User: The target is a GlcG/HbpS family heme-binding protein from Mailhella: MVDVTLYHSIRNILNSLDELAADGAPVCLAIMHNDGALAALLRMPGVPGRIEHMAKGKAYTSVKMGCTTSALHDRLVRENITLADFMDPGMTSMPGGVPLIDKEGGILLGIGVSGRTAAEDEVLALRIRDMLQNDLNK

The starting binder is a nanobody, numbered sequentially rather than by an antibody scheme: EVQLVESGGGVVQPGGSLRLSCVASRILFGLHYMAWYRQTPGNQRDWLATIYSSGDTGYADSVKGRFTVSRDNAKNTVYLQMNSLRPEDTALYYCRDLDTGYWGQGTLVTVSS

Folding the sequences together gives this model.
Amino acid sequence: MVDVTLYHSIRNILNSLDELAADGAPVCLAIMHNDGALAALLRMPGVPGRIEHMAKGKAYTSVKMGCTTSALHDRLVRENITLADFMDPGMTSMPGGVPLIDKEGGILLGIGVSGRTAAEDEVLALRIRDMLQNDLNK
Amino acid sequence: EVQLVESGGGVVQPGGSLRLSCVASRILFGLHYMAWYRQTPGNQRDWLATIYSSGDTGYADSVKGRFTVSRDNAKNTVYLQMNSLRPEDTALYYCRDLDTGYWGQGTLVTVSS
């Protein structure tokens, strides 16, 4: 039910990535299931291979923490703690990771974007998240 | 730094109306999903309504048709219009930014004759 809708929406996002990213530098897009398993990965032409790892880390972190990676960054600064304190080498606080959230606040997927500035990555990830959300609302 | 500040709570008679406000300080507010919850003593916070960045909304069955959530992105503000209030609506009402997971401090609504 929800998984089938998300599967089709993810396929549509992948097919549309060129248009979605047309306003700036090419990106790598990663989408993670809420169990931490990879749902999709697409690296646009011209994006270095190492960016793949960062996109996955952003998607992963947004699932595990239930928040944007920029919110995690703000928390680390505010509480004077480091990312290493979480004991999970797969996490990143680099902005560009966002969660897909159901209406009650439950986490369904994580979306990670890398290839631009961190702020630009986050904006694009939020827009991709909105496209997935809109399909769920149909 | 994220700050959510609720206001508009107070005492109202059954059948009355009240409008809650939640002001956010984030510059990406227009891209975030915002929600309202309420809590009675000894219970967990109950979800009431969500407003998406698109302006689309969703409601819990218990408030559907009586409560309306809306947003004004120019003012970084989310509203909860509560109509046909009942004594069981008495609670501490919270605003939440679903993208960050942050909560406001809450505003108390008391419905009593």

Advisor: Every structure and binding outcome here comes from computation, not experiment.

User: The first variant swaps the binder's tyrosine 52 to methionine and aspartate 56 to valine, both in CDR2. Tyr52 rests against target Lys103, Gln133 and Asn137; Asp56 has no steady partner. What consequence does this have for binding?

Advisor: Predicted binding becomes much weaker. The nanobody adopts a different pose, with Met52 against target Asp88 and Val56 still free. Losing the ring may remove an anchor for the original pose. The starting design remains the running best.

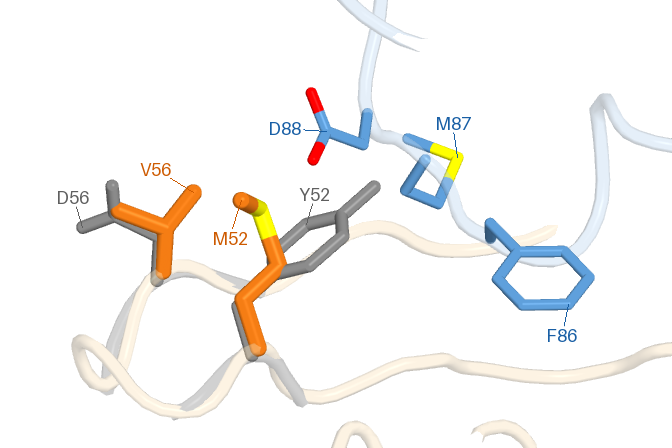
Tyrosine 52 to methionine and aspartate 56 to valine near target Phe86, Met87 and Asp88, with the old binder overlaid on the new pose (old side chains gray, new orange, target blue). Each close-up shows one of several predicted models, with close polar atoms joined by dashes; only those that persist from model to model count as bonds in the text.

User: Take tyrosine 52 to threonine with threonine 100 to tryptophan. Thr100, in CDR3, touches target Ala71. Does this disrupt association?

Advisor: Yes, predicted association is severely disrupted, and no reliable pose emerges. Threonine may be too short to replace the ring, or tryptophan too bulky beside Ala71. Neither swap is kept.

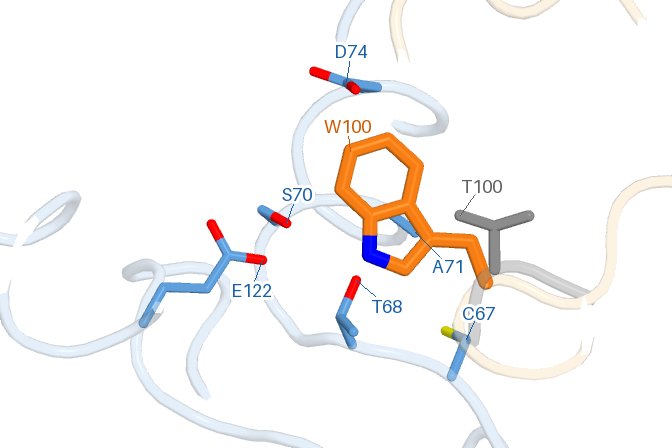
Threonine 100 to tryptophan, overlaid on the earlier pose near target Thr68, Ala71 and Asp74.

User: Now tyrosine 52 to threonine comes with glycine 30 to serine, at a CDR1 position without steady contacts. How would you characterise the impact on the bound state?

Advisor: The modelled bound state is greatly destabilised, again with no dependable placement. The shared loss of Tyr52 is the likeliest cause, though it is never tested alone. Both swaps are dropped.

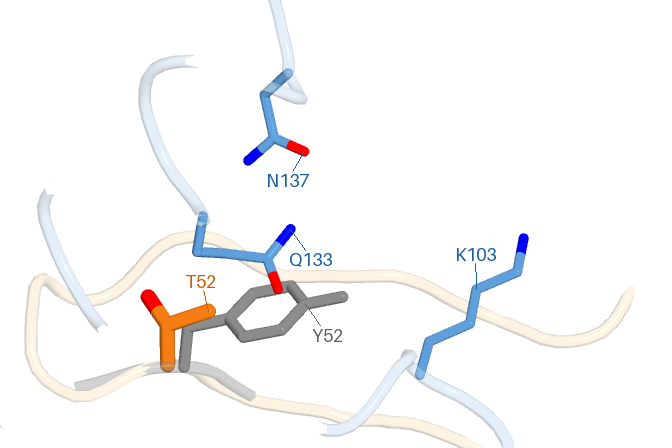
Tyrosine 52 to threonine beside target Lys103, Gln133 and Asn137.

User: Next, in CDR1, are leucine 31 to phenylalanine and tyrosine 33 to lysine. Leu31 contacts target Val123 and Leu126, and its backbone hydrogen-bonds to Arg129. Tyr33 lies against target Arg129 and Gln133, hydrogen-bonding to Arg129 and Asp130. Which way does binding move?

Advisor: Downward: predicted binding deteriorates sharply, leaving the pose uncertain. Lysine plausibly loses the ring's packing while bringing positive charge near Arg129. The starting design stays.

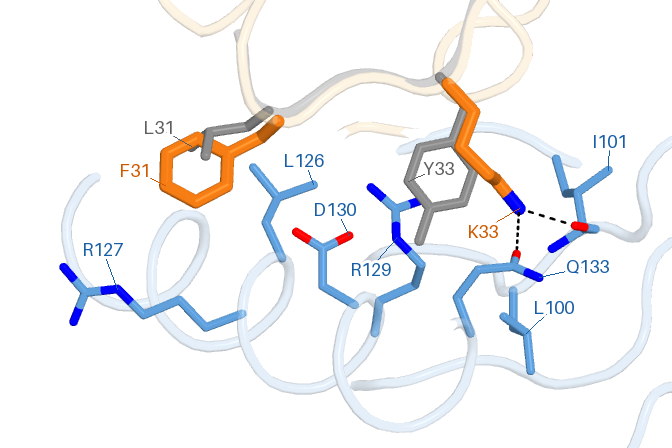
Leucine 31 to phenylalanine and tyrosine 33 to lysine near target Leu126, Arg129 and Asp130.

User: Consider leucine 31 to tyrosine with glycine 101 to alanine. Gly101, in CDR3, has no steady contact. Does this hurt binding?

Advisor: No, it is predicted to help, and this becomes the running best. Tyr31 keeps the contact with target Leu126 and the backbone bond to Arg129, while Ala101 grazes Gly66 and Cys67. Binder Tyr52 gains a hydrogen bond to the target's Lys103 backbone. The ring may cover the helix well, or alanine may steady the loop.

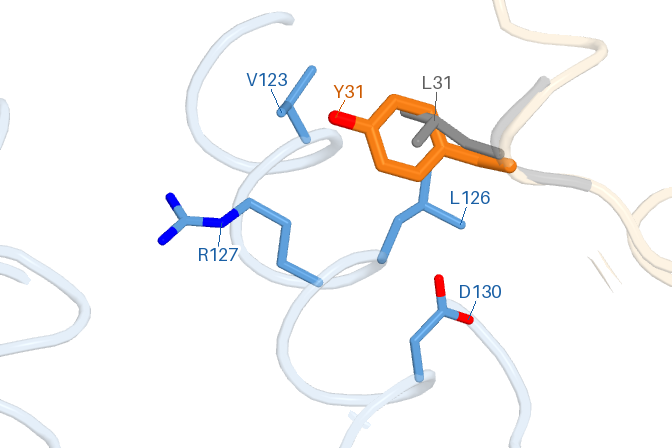
Leucine 31 to tyrosine beside target Val123, Leu126 and Arg127.

User: On that design come glycine 58 to tyrosine in CDR2 and leucine 98 to tyrosine in CDR3. Gly58 has no steady partner; Leu98 touches target Ile101 and Gly105. What happens to binding?

Advisor: Predicted binding becomes stronger, so both swaps join the running best. Each new ring lies against target Lys103. Tyr98 also retains leucine's contacts and hydrogen-bonds to the backbone of Lys103 and Gly105. Tyrosine seems suited to a loop offering both lysine's hydrocarbon stem and exposed backbone, though the credit cannot be divided.

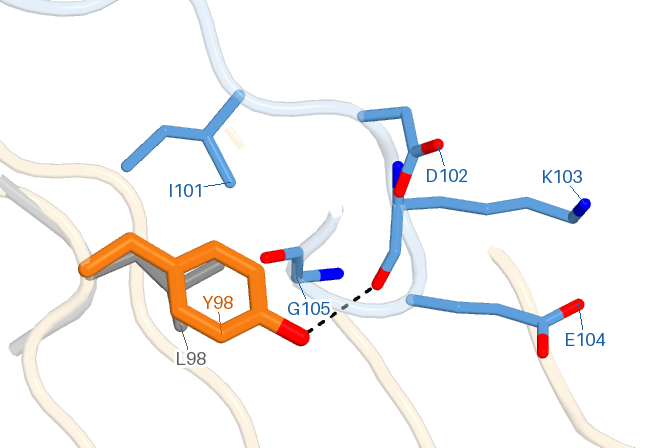
Leucine 98 to tyrosine along the target stretch from Ile101 to Gly105.

User: Then come tyrosine 98 to asparagine and aspartate 99 to tyrosine. Besides Tyr98's loop contacts, Asp99 makes a salt bridge with target Arg129 and a backbone-to-backbone hydrogen bond with Thr68. Is association disrupted?

Advisor: Yes, heavily in the prediction, and no credible pose is found. Removing both a ring and a charge pair probably undermines CDR3's hold. The running best stands.

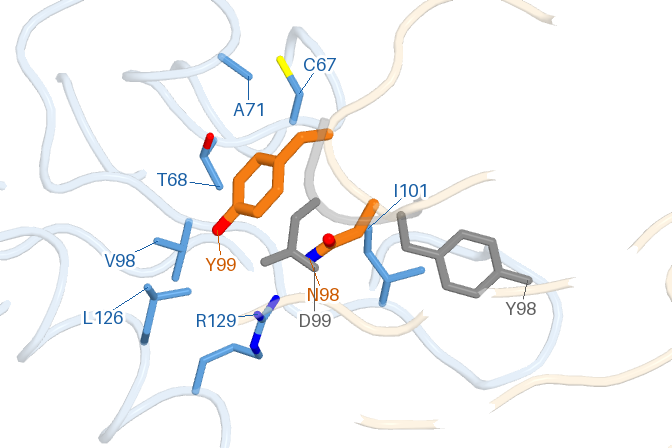
Tyrosine 98 to asparagine and aspartate 99 to tyrosine, overlaid on the earlier pose near target Thr68, Ile101 and Arg129.

User: Take arginine 26 to lysine with tyrosine 98 to tryptophan. Arg26, in CDR1, hydrogen-bonds to target Ser70, touches Ala71 and pairs with Asp74. How is the bound state affected?

Advisor: It is predicted to be strongly destabilised, so neither swap is kept. Lys26 retains only the salt bridge. Trp98 covers the target loop but lacks tyrosine's hydrogen bonds, and binder framework residues Tyr37 and Trp47 lose theirs to the Glu104 and Lys103 backbone. The larger ring may push that loop away.

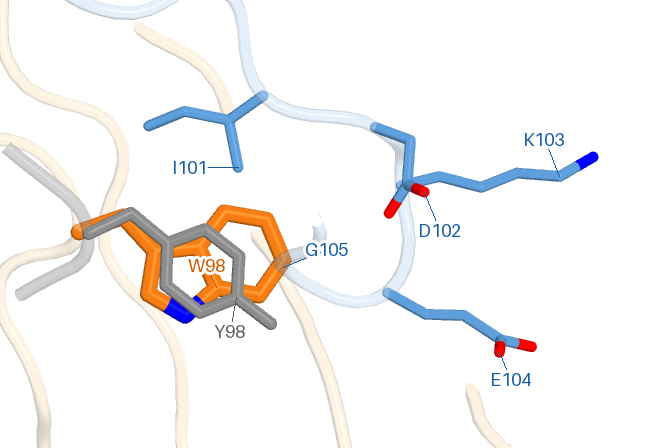
Tyrosine 98 to tryptophan beside target Ile101, Lys103, Glu104 and Gly105.

User: Next are tyrosine 58 to histidine and alanine 101 to isoleucine. Tyr58 leans on target Lys103, and Ala101 brushes Gly66 and Cys67. In which direction does binding change?

Advisor: Downward: computed binding deteriorates, and the running best stays. His58 still meets target Lys103 and Ile101 reaches Cys67 and Arg75, but binder Tyr33 and Tyr52 lose hydrogen bonds to Arg129 and Gln133, respectively. Extra bulk at 101 may shift the binder.

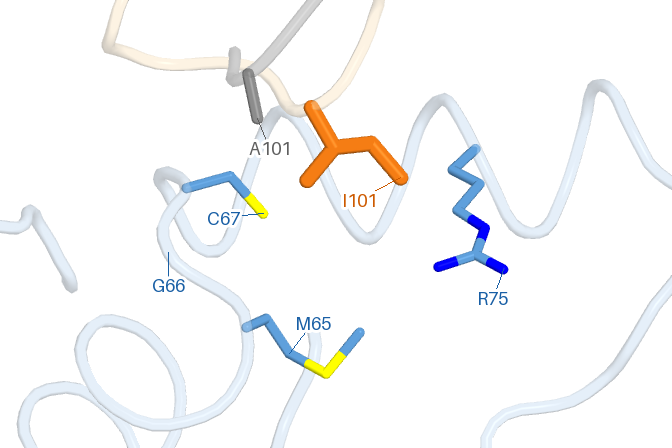
Alanine 101 to isoleucine near target Gly66, Cys67 and Arg75.

User: Now tyrosine 31 to phenylalanine accompanies tyrosine 98 to arginine. Here Tyr31 touches target Leu126 and Arg127, while Tyr98 holds the Lys103 loop. Does this hurt binding?

Advisor: Yes, it hurts predicted binding badly, and both swaps are discarded. Phe31 contacts target Val123 and Leu126, much as leucine does. Arg98 hydrogen-bonds to the target's Ile101 and Asp102 backbone but leaves Lys103 and Gly105, and binder Tyr52 loses its bond to Lys103. A flexible, positive side chain probably suits this lysine-bearing loop poorly.

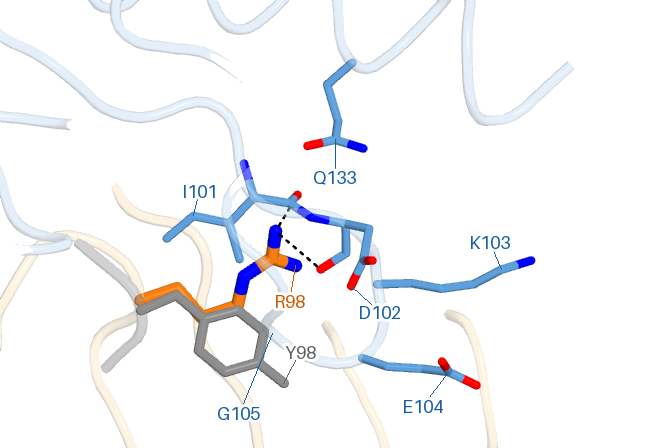
Tyrosine 98 to arginine near target Ile101, Asp102 and Lys103.

User: Consider leucine 28 to valine with tyrosine 52 to lysine. Leu28, in CDR1, touches target Glu122; Tyr52 contacts and hydrogen-bonds to Lys103 and Gln133. What is the consequence for binding?

Advisor: Predicted binding becomes far weaker, with no trustworthy pose. Lysine removes the ring and may repel target Lys103, while valine's role is unclear. Nothing carries forward.

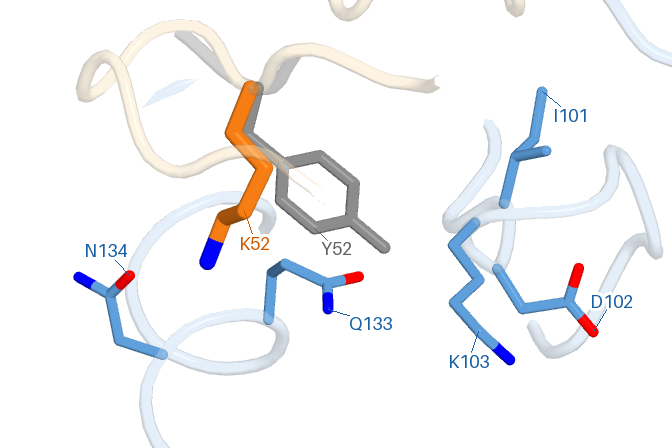
Tyrosine 52 to lysine, overlaid on the earlier pose near target Asp102, Lys103 and Gln133.

User: Tyrosine 52 to arginine and tyrosine 98 to arginine both replace rings touching target Lys103. Does that disrupt association?

Advisor: Yes, modelled association suffers greatly, so the running best holds. Arg52 touches target Gln133 and bonds to the Lys138 backbone, and Arg98 bonds to the Asp102 backbone. Neither contacts Lys103, suggesting that new hydrogen bonds nearby cannot replace aromatic packing there.

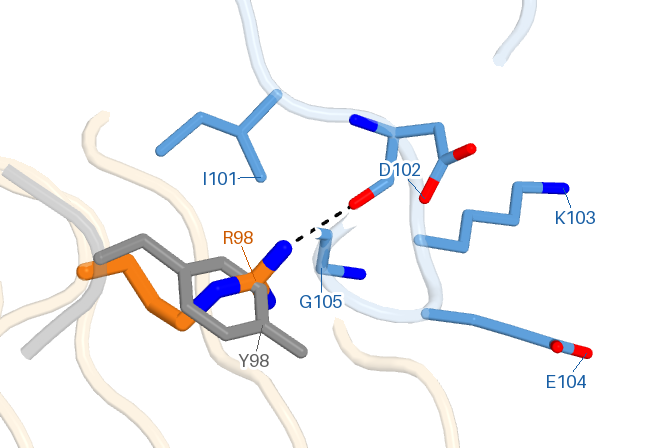
Tyrosine 98 to arginine beside target Asp102, Lys103 and Glu104.

User: Next come arginine 26 to alanine and tyrosine 102 to alanine. Arg26 engages target Ser70, Ala71 and Asp74; Tyr102, in CDR3, rests on and hydrogen-bonds to Arg78. What is the impact on the bound state?

Advisor: The predicted bound state is stabilised, making this the running best. Neither alanine has a steady contact, and binder Tyr52 loses its hydrogen bond to target Gln133. The contacts do not explain the gain, but these outlying interactions appear dispensable.

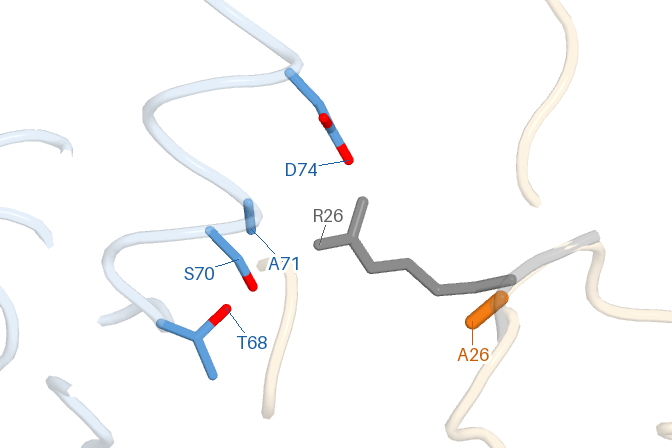
Arginine 26 to alanine near target Ser70, Ala71 and Asp74.

User: On that design, take tyrosine 33 to phenylalanine and alanine 101 to valine. Tyr33 hydrogen-bonds to target Arg129 and Asp130, while Ala101 skims Gly66 and Cys67. Which way does binding go?

Advisor: Downward: predicted binding deteriorates, and neither swap is kept. Phe33 still lies against target Arg129 and Gln133, but without the hydroxyl, the hydrogen bonds vanish. That is a likely cost, although Val101, now against Cys67, may contribute.

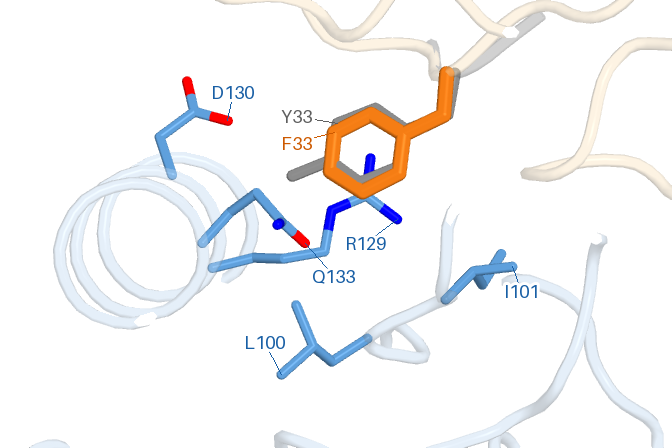
Tyrosine 33 to phenylalanine beside target Arg129, Asp130 and Gln133.

User: Now tyrosine 31 to glutamate joins tyrosine 33 to lysine, replacing the rings on target Leu126 and Arg129. Does this hurt binding?

Advisor: Yes, predicted binding is severely hurt, and no convincing pose forms. Glutamate is probably a poor cover for nonpolar Leu126, and lysine again sacrifices Tyr33's ring and hydroxyl. The running best is unchanged.

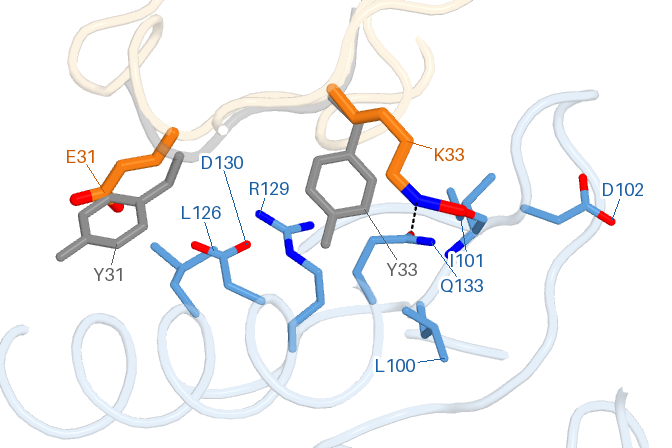
Tyrosine 31 to glutamate and tyrosine 33 to lysine near target Leu126, Arg129 and Asp130.

User: Consider leucine 28 to asparagine with tyrosine 52 to tryptophan. Leu28 touches target Glu122; Tyr52 contacts Lys103 and Gln133 and bonds to the Lys103 backbone. What follows for binding?

Advisor: Predicted binding becomes weaker, so both swaps are dropped. Asn28 contacts target Leu126 instead. Trp52 spreads across Ile101, Asp102, Lys103 and Gln133 but lacks the backbone bond. The loss is milder than with nonaromatic replacements, suggesting that a ring preserves part of Tyr52's role.

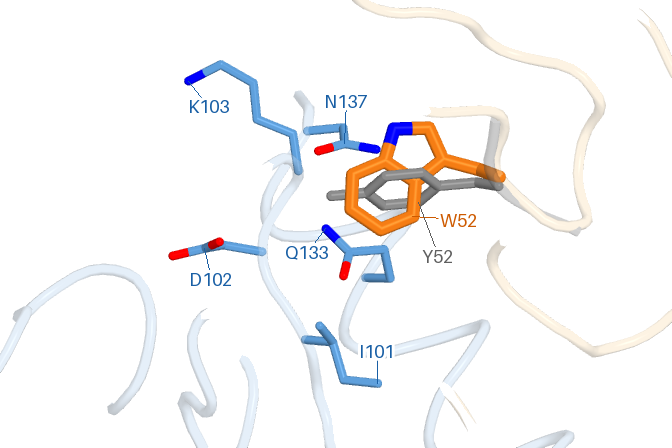
Tyrosine 52 to tryptophan beside target Ile101, Lys103 and Gln133.

User: Which design is best overall, and what does this target want from a binder?

Advisor: The best carries Ala26, Tyr31, Tyr58, Tyr98, Ala101 and Ala102. It has a confidently modelled interface and far better predicted binding than the start: EVQLVESGGGVVQPGGSLRLSCVASAILFGYHYMAWYRQTPGNQRDWLATIYSSGDTYYADSVKGRFTVSRDNAKNTVYLQMNSLRPEDTALYYCRDYDTAAWGQGTLVTVSS

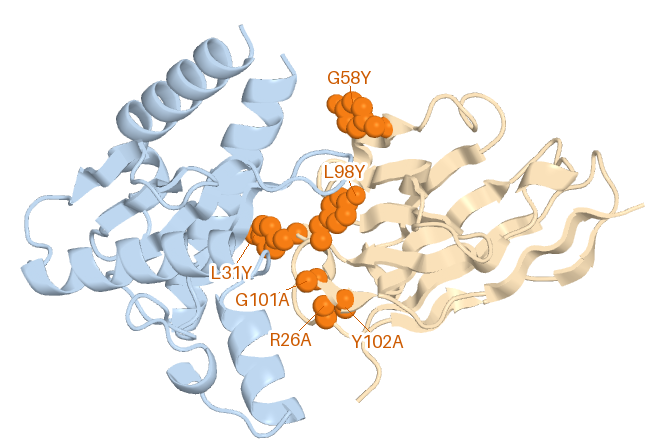
The whole final complex, with the target pale blue, the binder pale orange and side chains differing from the start as orange spheres.

The predictions favor surrounding the target's Lys103 loop with tyrosines at binder positions 52, 58 and 98. Their rings pack on the lysine, while Tyr52 and Tyr98 hydrogen-bond to the loop's backbone, as do the untested Tyr37, Trp47 and Thr50. Along the target helix, they favor a ring or nonpolar side chain at 31 against Leu126, tyrosine at 33 for Arg129 and Asp130, and aspartate at 99 opposite Arg129. Small residues suffice at 26, 101 and 102.

Because swaps come in pairs, individual effects remain inferences. Still, the predictions argue against positive charges at 33, 52 and 98, short polar replacements for the rings at 52 and 98, tryptophan at those two positions, and branched side chains at 101.